User: I have an antibody Fv designed against the HTH-type transcriptional repressor YvoA from Eubacteriales. How does the starting design sit on it?

Target: MILNLDFNSDIPIYTQIKEQIIKSIATGDLKLNESLPSVRNMAEEIGVNLHTVNKSYNLLKDEGYINIDRRKGAIVNTLPLEKKMTMLKKSNLH

Starting design: VH: EVKLLESGPGLVAPSESLSITCTISGFDITKAGISWIRQPPGKGLEWLGVILLKGKTIFNSLFKSRLSITRDNSKSQVFLEMDSLQTDDTAMYYCAKYKVDAGFDYWGQGTSVTVSS VL: EIVMTQSPKFMSTSIGDRVNITCKATQNIYNYVTWYQQKPGQSPQALIFLASKRFTGVPARFTGSGSGTDFTLTINNVKSEDLADYFCLQIFSMPWTFGSGTKLEIK

Backbone model:
């Protein structure tokens, strides 16, 4: 996975990580049941401390974009985006 | 045994470019970030940038437009290039191994760069 | 960027003394502070990471404390080989920034 972080931005790094992962799910670059890198491996790959990566993963979990599995780590869930797409289709019918 | 060794030109004329090589042994340079840091004479340390495990580079914005960091994995070398040098770019230049949450755990001995006409 | 304000700039002490060197960050950086020693004519050497953990081989007389914005390096029982400059580094957020340094002199 390739993240393009802007350390000069006013947007917090943990928000940038979260939003780029959600974008990767929306584009299909991350698929249902695919594993994200571990918090440590992600931190090493993007040059970000463990706390910031863990904060991003917890936000993704709380919003339903990932599930944490003790053996497999962070597992992608596409249901939140599927629900949004369904709601948009219903809105257009009205 | 982890070792890093910088090799550079020593003397550079103003407005010219700097190229420094960090030669590394004792670990796989694709398994850790490699950072460049400089120290002007009698002054503190300035972080310049890092090349990360998969080749992504991140630069200190103060230097971003002038810097390039690249590597050659087969030679175990990391390269710093800096453009448009001025006399205030005179410093000791270091490469260092980055360890997540710990910072720079191994440093090279440094190479002195003097910018003078 | 996160500014690390280090004090004192200079300190003169005697062998056997206890020395405190402080760094203050402009924002919460949790415990993401690393301390370095730079002996005259040498490159920096790592002492303490995550505010309080010693790197392998660092003598126990070097201790680190603090969290949030205020951090302290303590040197207990100062020895003649402790003559050096000392720097803190924050690695919470890029750009990674160093404190301005403390020169420790031995009387």
């Amino acid at each position: 996975m390739i993240l393009n972080l802007d350390f000069n931005s006013d947007i917090p790094i943990y928000t940038q990580i979260k939003e780029q992962i959600i974008k990767s799910i929306a584009t299909g670059d991350l698929k249902l049941n695919e594993s994200l890198p571990s918090v440590r491996n992600m931190a090493e790959e993007i040059g970000v401390n463990l706390h910031t990566v863990n904060k991003s993963y917890n936000l993704l979990k709380d919003e339903g974009y990932i599930n944490i599995d003790r053996r497999k780590g962070a597992i992608v869930n596409t249901l939140p985006l599927e629900k949004k797409m369904t709601m948009l289709k219903k809105s257009n019918l009205h | 045994e982890v070792k890093l060794l910088e090799s550079g030109p020593g003397l550079v004329a103003p407005s010219e470019s700097l190229s420094i090589t960090c030669t590394i042994s004792g670990f796989d340079i694709t398994k850790a970030g490699i950072s460049w840091i400089r120290q002007p004479p009698g002054k503190g340390l300035e972080w310049l940038g890092v090349i990360l495990l998969k080749g992504k580079t991140i630069f200190n914005s103060l230097f971003k437009s002038r810097l390039s960091i690249t590597r050659d994995n087969s030679k175990s070398q990391v390269f710093l290039e800096m453009d448009s040098l001025q006399t205030d770019d005179t410093a000791m230049y270091y490469c260092a191994k980055y360890k997540v949450d710990a910072g720079f755990d191994y440093w090279g001995q440094g190479t002195s760069v003097t910018v003078s006409s | 960027e996160i500014v690390m304000t280090q004090s004192p700039k200079f300190m003169s002490t005697s062998i056997g003394d206890r020395v405190n060197i402080t760094c203050k960050a402009t924002q919460n950086i949790y415990n993401y502070v690393t301390w370095y020693q730079q002996k005259p004519g040498q490159s920096p050497q790592a002492l303490i990471f995550l505010a309080s953990k010693r790197f392998t081989g660092v003598p126990a007389r070097f201790t680190g404390s603090g969290s949030g914005t205020d951090f302290t390096l303590t040197i207990n029982n100062v020895k003649s080989e402790d003559l050096a400059d000392y720097f803190c580094l924050q690695i919470f957020s890029m750009p990674w920034t160093f404190g301005s340094g403390t020169k420790l002199e031995i009387k």

Model: Every structure and outcome here is a computational prediction, not a measurement. Numbering runs sequentially along each chain, and binder residues are labelled heavy or light.

The Fv covers the end of one target helix, a short loop and the start of the next helix. In CDR-H2, heavy L52, L53 and K54 meet target E44 through G47, with K54 forming a salt bridge to E45. In CDR-H3, heavy V100 and D101 reach target L50. Light Y30, Y32 and F92 gather around target N49 and H51, while heavy I58 and light M94 rest against F7 in another target loop.

User: Trial 1 is F to L at light position 92, in CDR-L3, where the backbone hydrogen-bonds to target N49. What happens?

Model: The mutation is predicted to be harmful, so it is dropped. Leucine keeps the backbone bond, and the contacts leave the loss unexplained. The ring may help support the loop.

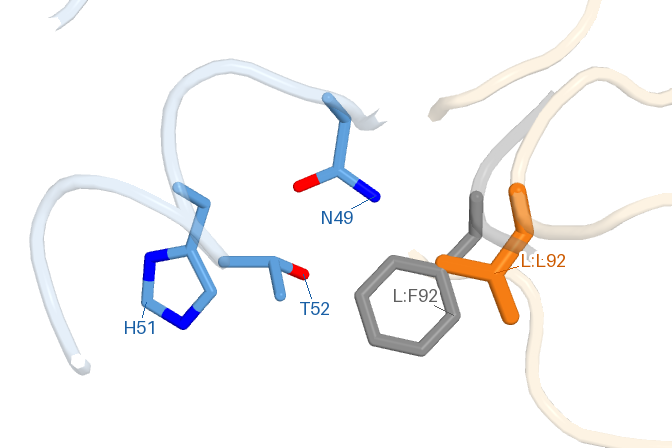
F to L at light 92 near target N49, H51 and T52, with the old side chain gray, the new one orange and the target blue. Here and below, any dashes link polar atoms that lie close in one sampled model; the text counts only contacts that most of the models share.

User: Trial 2 is Y to L at light 30, a CDR-L1 residue lying against target H51.

Model: The modelled interface improves, and this becomes the baseline. Light L30 still touches H51, so a smaller nonpolar side chain seems sufficient and may fit more comfortably.

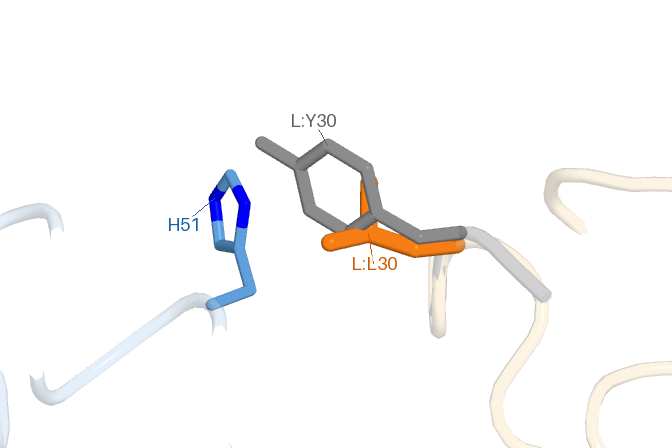
Y to L at light 30, beside target H51.

User: Trial 3 pairs I to V at heavy 29, which has no steady target contact, with M to Y at light 94, which touches target F7 and G47.

Model: The pair is predicted to be harmless but brings no gain, so the baseline stays. Heavy V29 remains out of contact. Light Y94 keeps both neighbors and hydrogen-bonds to the G47 backbone, while heavy K54 loses its packing against target E45. These changes may cancel.

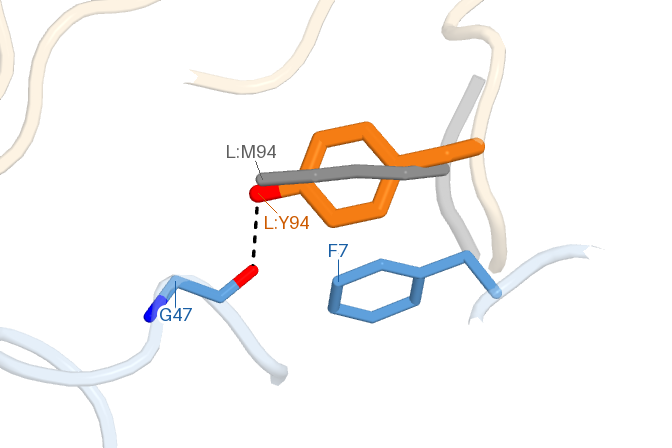
M to Y at light 94, with target F7 and G47.

User: Trial 4 has L to F at heavy 52 and Y to F at light 32. The leucine contacts target I46 and G47; the tyrosine contacts target N49 and H51 and hydrogen-bonds to the H51 backbone.

Model: The modelled interface deteriorates sharply, and both mutations are discarded. No reliable binding arrangement emerges. Added bulk at heavy 52 or the missing hydroxyl at light 32 could be responsible.

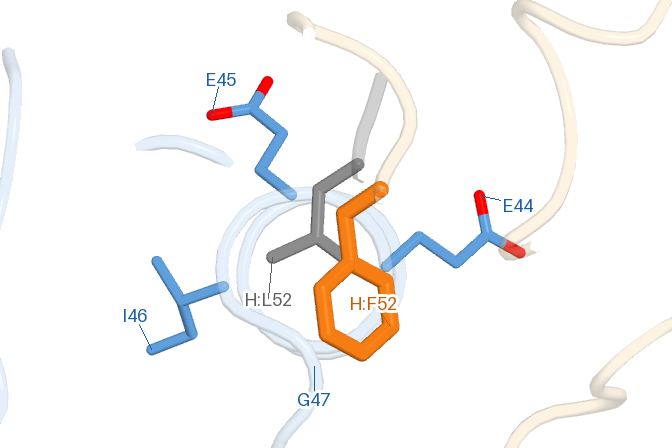
L to F at heavy 52, near target E44, E45, I46 and G47.

User: Trial 5 combines I to V at heavy 58, D to G at heavy 101 and L to F at light 30. The old residues touch target F7, L50 and H51 respectively, and the aspartate hydrogen-bonds to the L50 backbone.

Model: This is computed to be strongly unfavorable and is set aside. The Fv's placement becomes uncertain. Glycine removes a hydrogen-bonding side chain and may loosen CDR-H3, but the other mutations could share the blame.

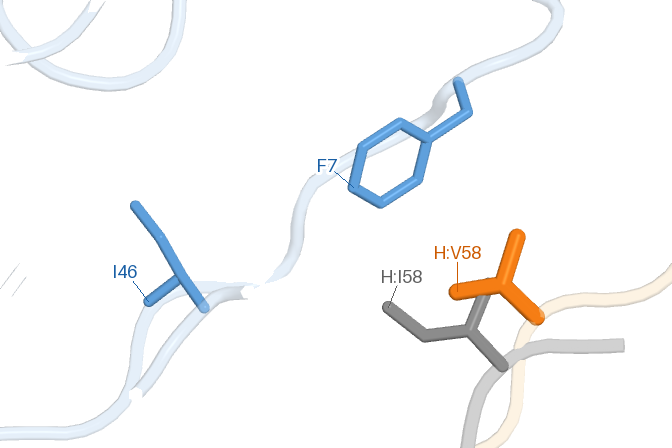
I to V at heavy 58, with target F7 and I46.

User: Trial 6 takes L to P at heavy 52, next to target I46 and G47, and L to F at light 30, next to target H51.

Model: The predicted harm is large, so the baseline holds. There is no trustworthy pose to inspect. Proline could distort CDR-H2, though light F30 cannot be cleared.

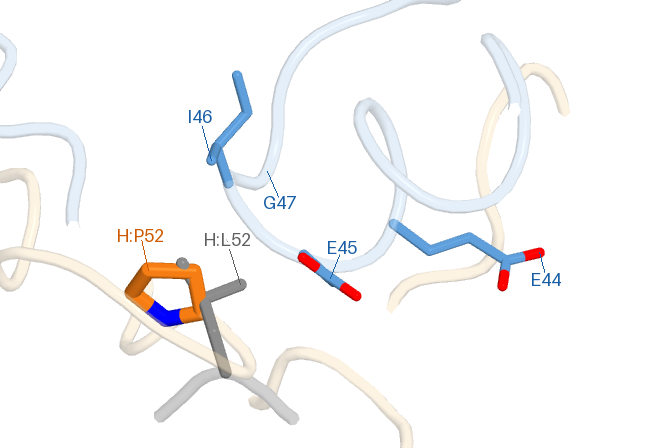
L to P at heavy 52, near target E44 through G47.

User: Trial 7 makes L to I at heavy 53, which touches target E44, plus I to P at light 91 and F to L at light 92. Light I91 grazes target N49, and F92 bonds to it through the backbone.

Model: The modelled interface deteriorates badly, and none is kept. Heavy I53 adds target E45, but light P91 makes no steady contact and light L92 trades its hydrogen bond for packing. Light Y32 lets go of target H51 and bonds to N49, while heavy I58 leaves target F7. Proline may reshape CDR-L3, compounding a leucine already unfavorable alone.

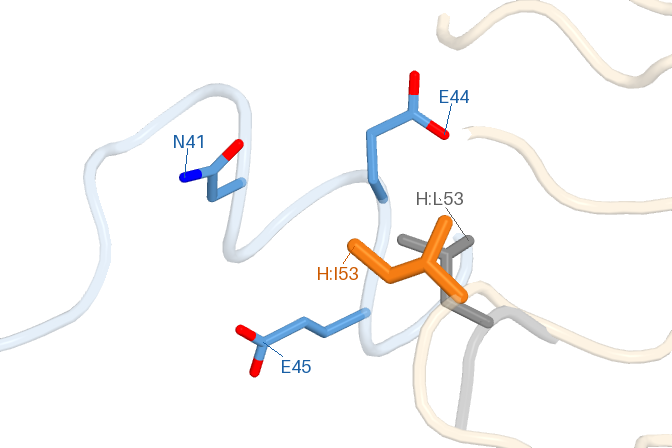
L to I at heavy 53, with target N41, E44 and E45.

User: Trial 8 stays on the light chain: Y to W at 32, F to L at 92 and M to H at 94. Between them, the old residues cover target N49, H51, F7 and G47.

Model: The combination is computed to be unfavorable and is not retained. Light W32 spans target N49 to H51, L92 touches N49 and H51, and H94 touches F7 and bonds to the G47 backbone. Heavy D101 gains a salt bridge to target R40. However, the hydrogen bonds from light 32, light 92 and heavy 101 disappear, which may outweigh the new contacts.

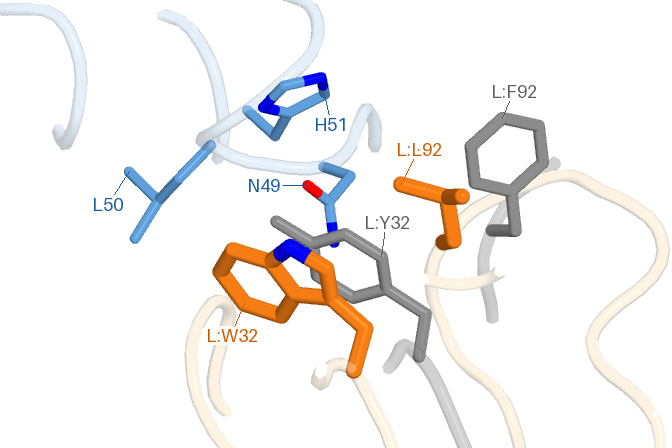
Y to W at light 32 and F to L at light 92, with target N49, L50 and H51.

User: Trial 9 is F to V at light 92, the partner of target N49, with M to Q at light 94, beside target F7 and G47.

Model: These are predicted to be very harmful together, leaving the baseline in place. Light Q94 keeps F7 and bonds to the G47 backbone, but light V92 only brushes N49. Losing that hydrogen bond is a plausible cause.

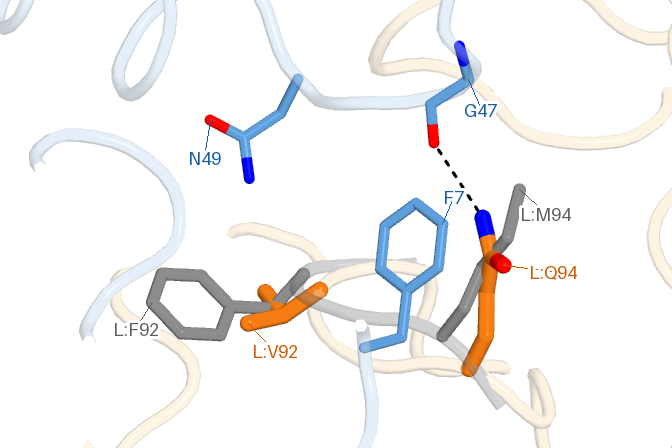
M to Q at light 94 and F to V at light 92, with target F7, G47 and N49.

User: Trial 10 changes V to R at heavy 100 and D to E at heavy 101. The valine touches target A43, E44 and L50, and the aspartate bonds to the L50 backbone.

Model: The result is computed to be highly unfavorable and is rejected. No dependable complex is predicted. Both side chains grow, perhaps crowding the space beside L50.

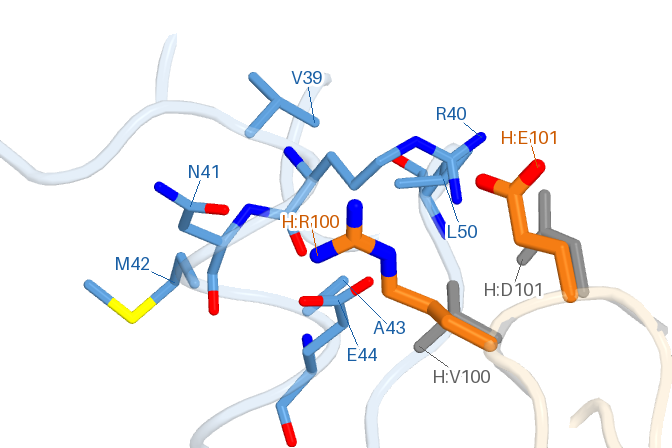
V to R at heavy 100 and D to E at heavy 101, overlaid on the earlier pose near target R40, A43, E44 and L50.

User: Trial 11 is F to Y at light 92, whose backbone bonds to target N49.

Model: The modelled interface is essentially unchanged, as is the baseline. The bond persists. Since leucine fares worse here, the aromatic ring seems to matter, with the hydroxyl merely tolerated.

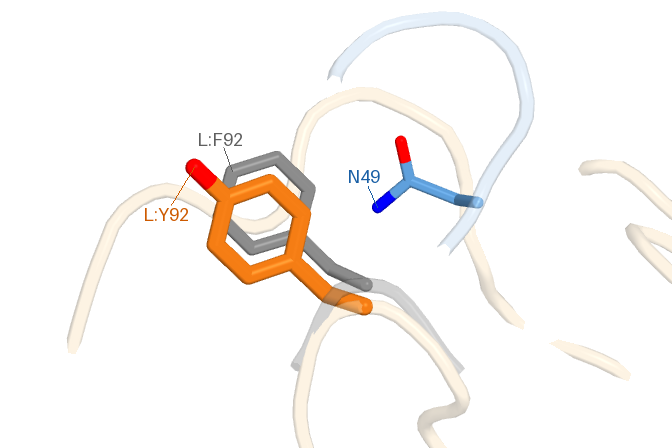
F to Y at light 92, beside target N49.

User: Trial 12 has L to I at both heavy 52 and 53, which cover target I46, G47 and E44, and I to L at light 91, which skims target N49.

Model: Despite such conservative swaps, the modelled interface deteriorates severely, and they are dropped. The pose is too uncertain to read. Branching near the backbone may suit heavy 52 poorly, but no mutation is isolated.

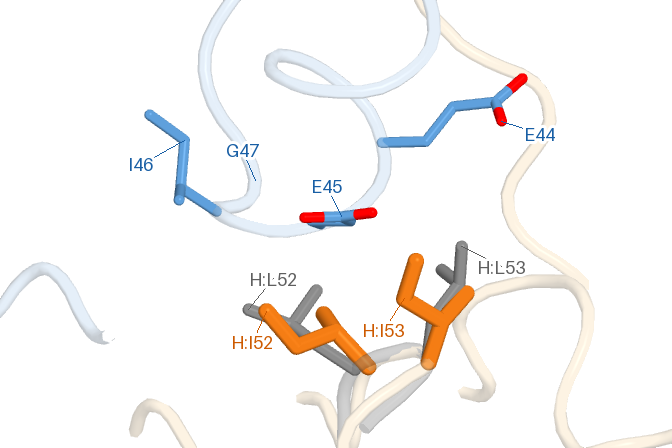
L to I at heavy 52 and 53, overlaid on the earlier pose near target E44 through G47.

User: Trial 13 is L to F at heavy 52 and L to W at heavy 53, again facing target I46, G47 and E44.

Model: Substantial harm is predicted, so both leucines stay. The Fv finds no convincing position. Two large rings may not fit against the end of this helix.

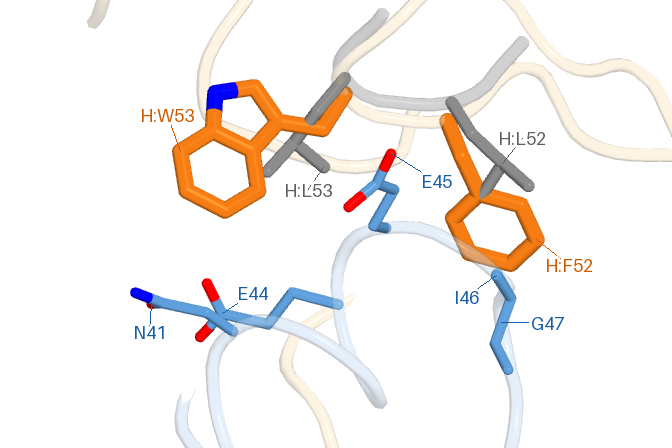
L to F at heavy 52 and L to W at heavy 53, with target N41 and E44 through G47.

User: Trial 14 joins D to L at heavy 101 with F to L at light 92. The old residues hydrogen-bond to target L50 and N49 respectively.

Model: This is computed to be very unfavorable and goes no further. No clear pose survives. The loss exceeds that from light L92 alone, suggesting that the aspartate matters, probably because it can accept a hydrogen bond from the L50 backbone.

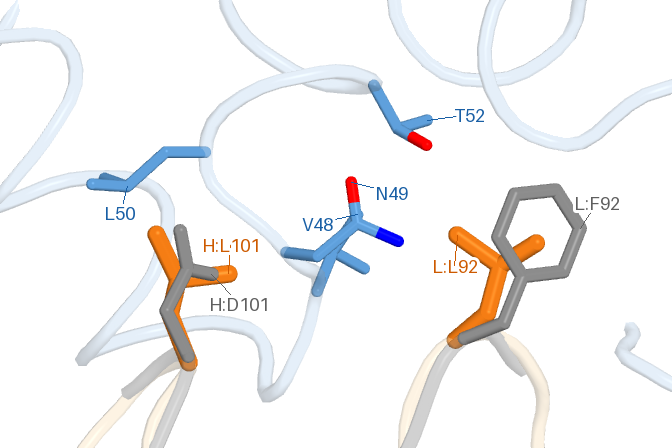
D to L at heavy 101 and F to L at light 92, overlaid on the earlier pose near target V48, N49, L50 and T52.

User: Trial 15 is V to T at heavy 100, which contacts target A43, E44 and L50, and S to T at light 93, which barely reaches target F7.

Model: The pair is predicted to be helpful, and both enter the baseline. Heavy T100 keeps only L50, while light T93 lightly touches target F7 and I13. The contacts do not explain the gain, though threonine, similar in shape to valine but polar, may better suit the surroundings of E44.

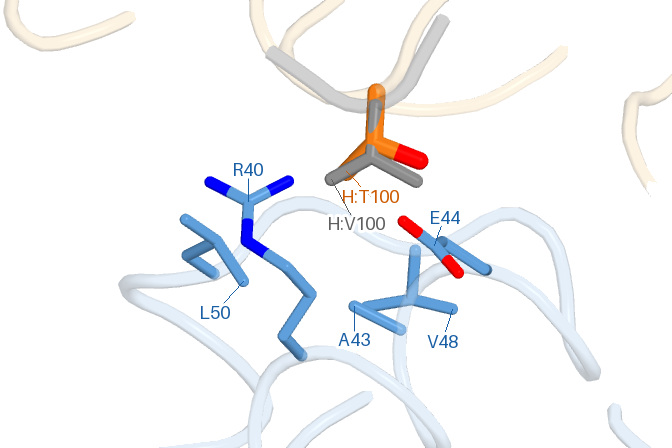
V to T at heavy 100, with target R40, A43, E44, V48 and L50.

User: Trial 16 makes T to V at heavy 100, now touching target L50, and M to Y at light 94, against target F7 and G47.

Model: The modelled interface deteriorates, so the baseline stands. Heavy V100 regains target A43 and E44, light Y94 bonds to the G47 backbone, and heavy K56 shifts its hydrogen bond from target N4 to the L3 backbone. Light Y94 was part of a harmless pair earlier, which points tentatively to losing threonine as the cost.

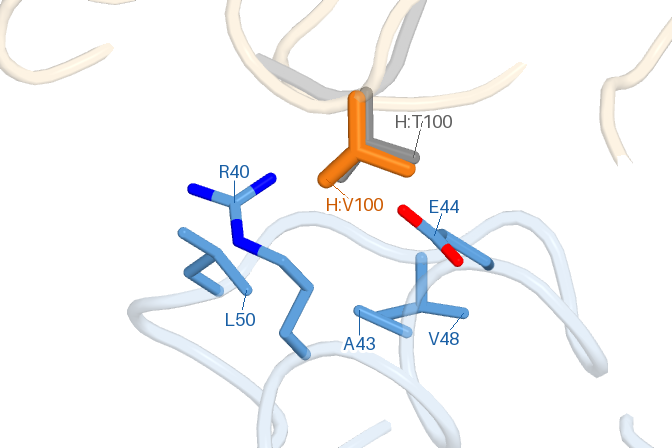
T to V at heavy 100, with target R40, A43, E44, V48 and L50.

User: Trial 17 is Y to H at light 32, which contacts target N49 and H51 and bonds to the H51 backbone.

Model: Histidine is computed to be unfavorable, and tyrosine stays. Light H32 retains only N49, probably because it is too short to reach the H51 backbone.

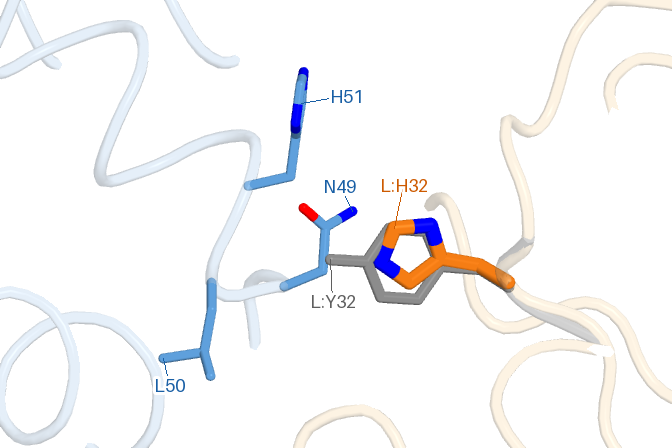
Y to H at light 32, with target N49, L50 and H51.

User: Trial 18 brings G to A at heavy 33, which has no steady target contact, L to I at heavy 53, against target E44, and F to Y at light 92, bonded to target N49.

Model: Together they are predicted to be helpful, and all three join the baseline. Heavy I53 touches both E44 and E45, light Y92 keeps its backbone bond, and heavy A33 stays out of contact. Wider packing or a steadier CDR-H1 might contribute. Heavy I53 also appears in two much poorer variants, so it cannot take the credit alone.

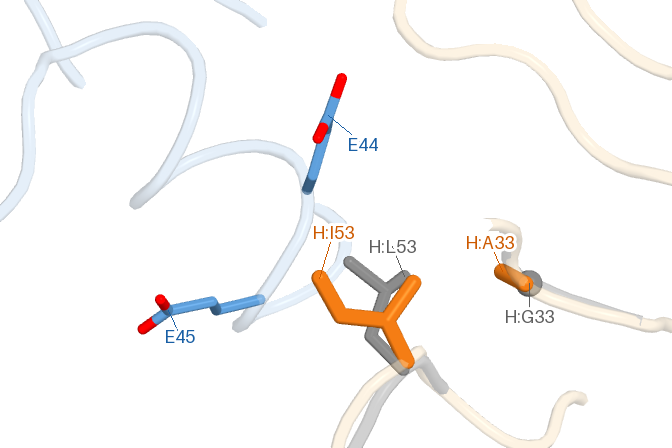
L to I at heavy 53 and G to A at heavy 33, with target E44 and E45.

User: Which design comes out best, and what does this target want?

Model: The trial 18 design is best, with a confidently modelled interface computed to be far more favorable than the start. It carries heavy A33, I53 and T100 and light L30, Y92 and T93.

Final design: VH: EVKLLESGPGLVAPSESLSITCTISGFDITKAAISWIRQPPGKGLEWLGVILIKGKTIFNSLFKSRLSITRDNSKSQVFLEMDSLQTDDTAMYYCAKYKTDAGFDYWGQGTSVTVSS VL: EIVMTQSPKFMSTSIGDRVNITCKATQNILNYVTWYQQKPGQSPQALIFLASKRFTGVPARFTGSGSGTDFTLTINNVKSEDLADYFCLQIYTMPWTFGSGTKLEIK

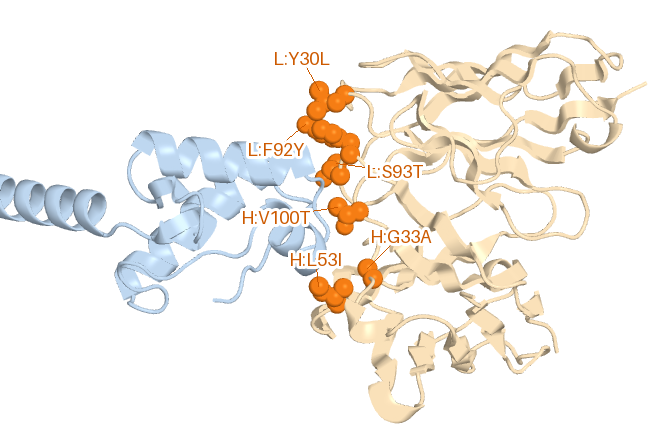
The final complex, with the target pale blue, the binder pale orange and side chains that differ from the start as orange spheres.

The predictions favor preserving three hydrogen bonds around target N49 to H51: heavy D101 to the L50 backbone, light Y32 to the H51 backbone, and the backbone of an aromatic light 92 to N49. Beside them, they favor leucine at light 30 and, less certainly, threonine at heavy 100.

At target E44 through G47, they favor leucine at heavy 52, a medium aliphatic side chain at heavy 53 and heavy K54 for the salt bridge. Heavy I58 and light M94 supply nonpolar packing on target F7, and heavy K56 bonds to target N4.

They argue against leucine or valine at light 92, histidine at light 32, proline in the contacting loops, bulky rings in CDR-H2, and replacing heavy L52 or D101, though most of these are tested only in combination. Extra contacts are not predicted to compensate when the central hydrogen bonds are lost.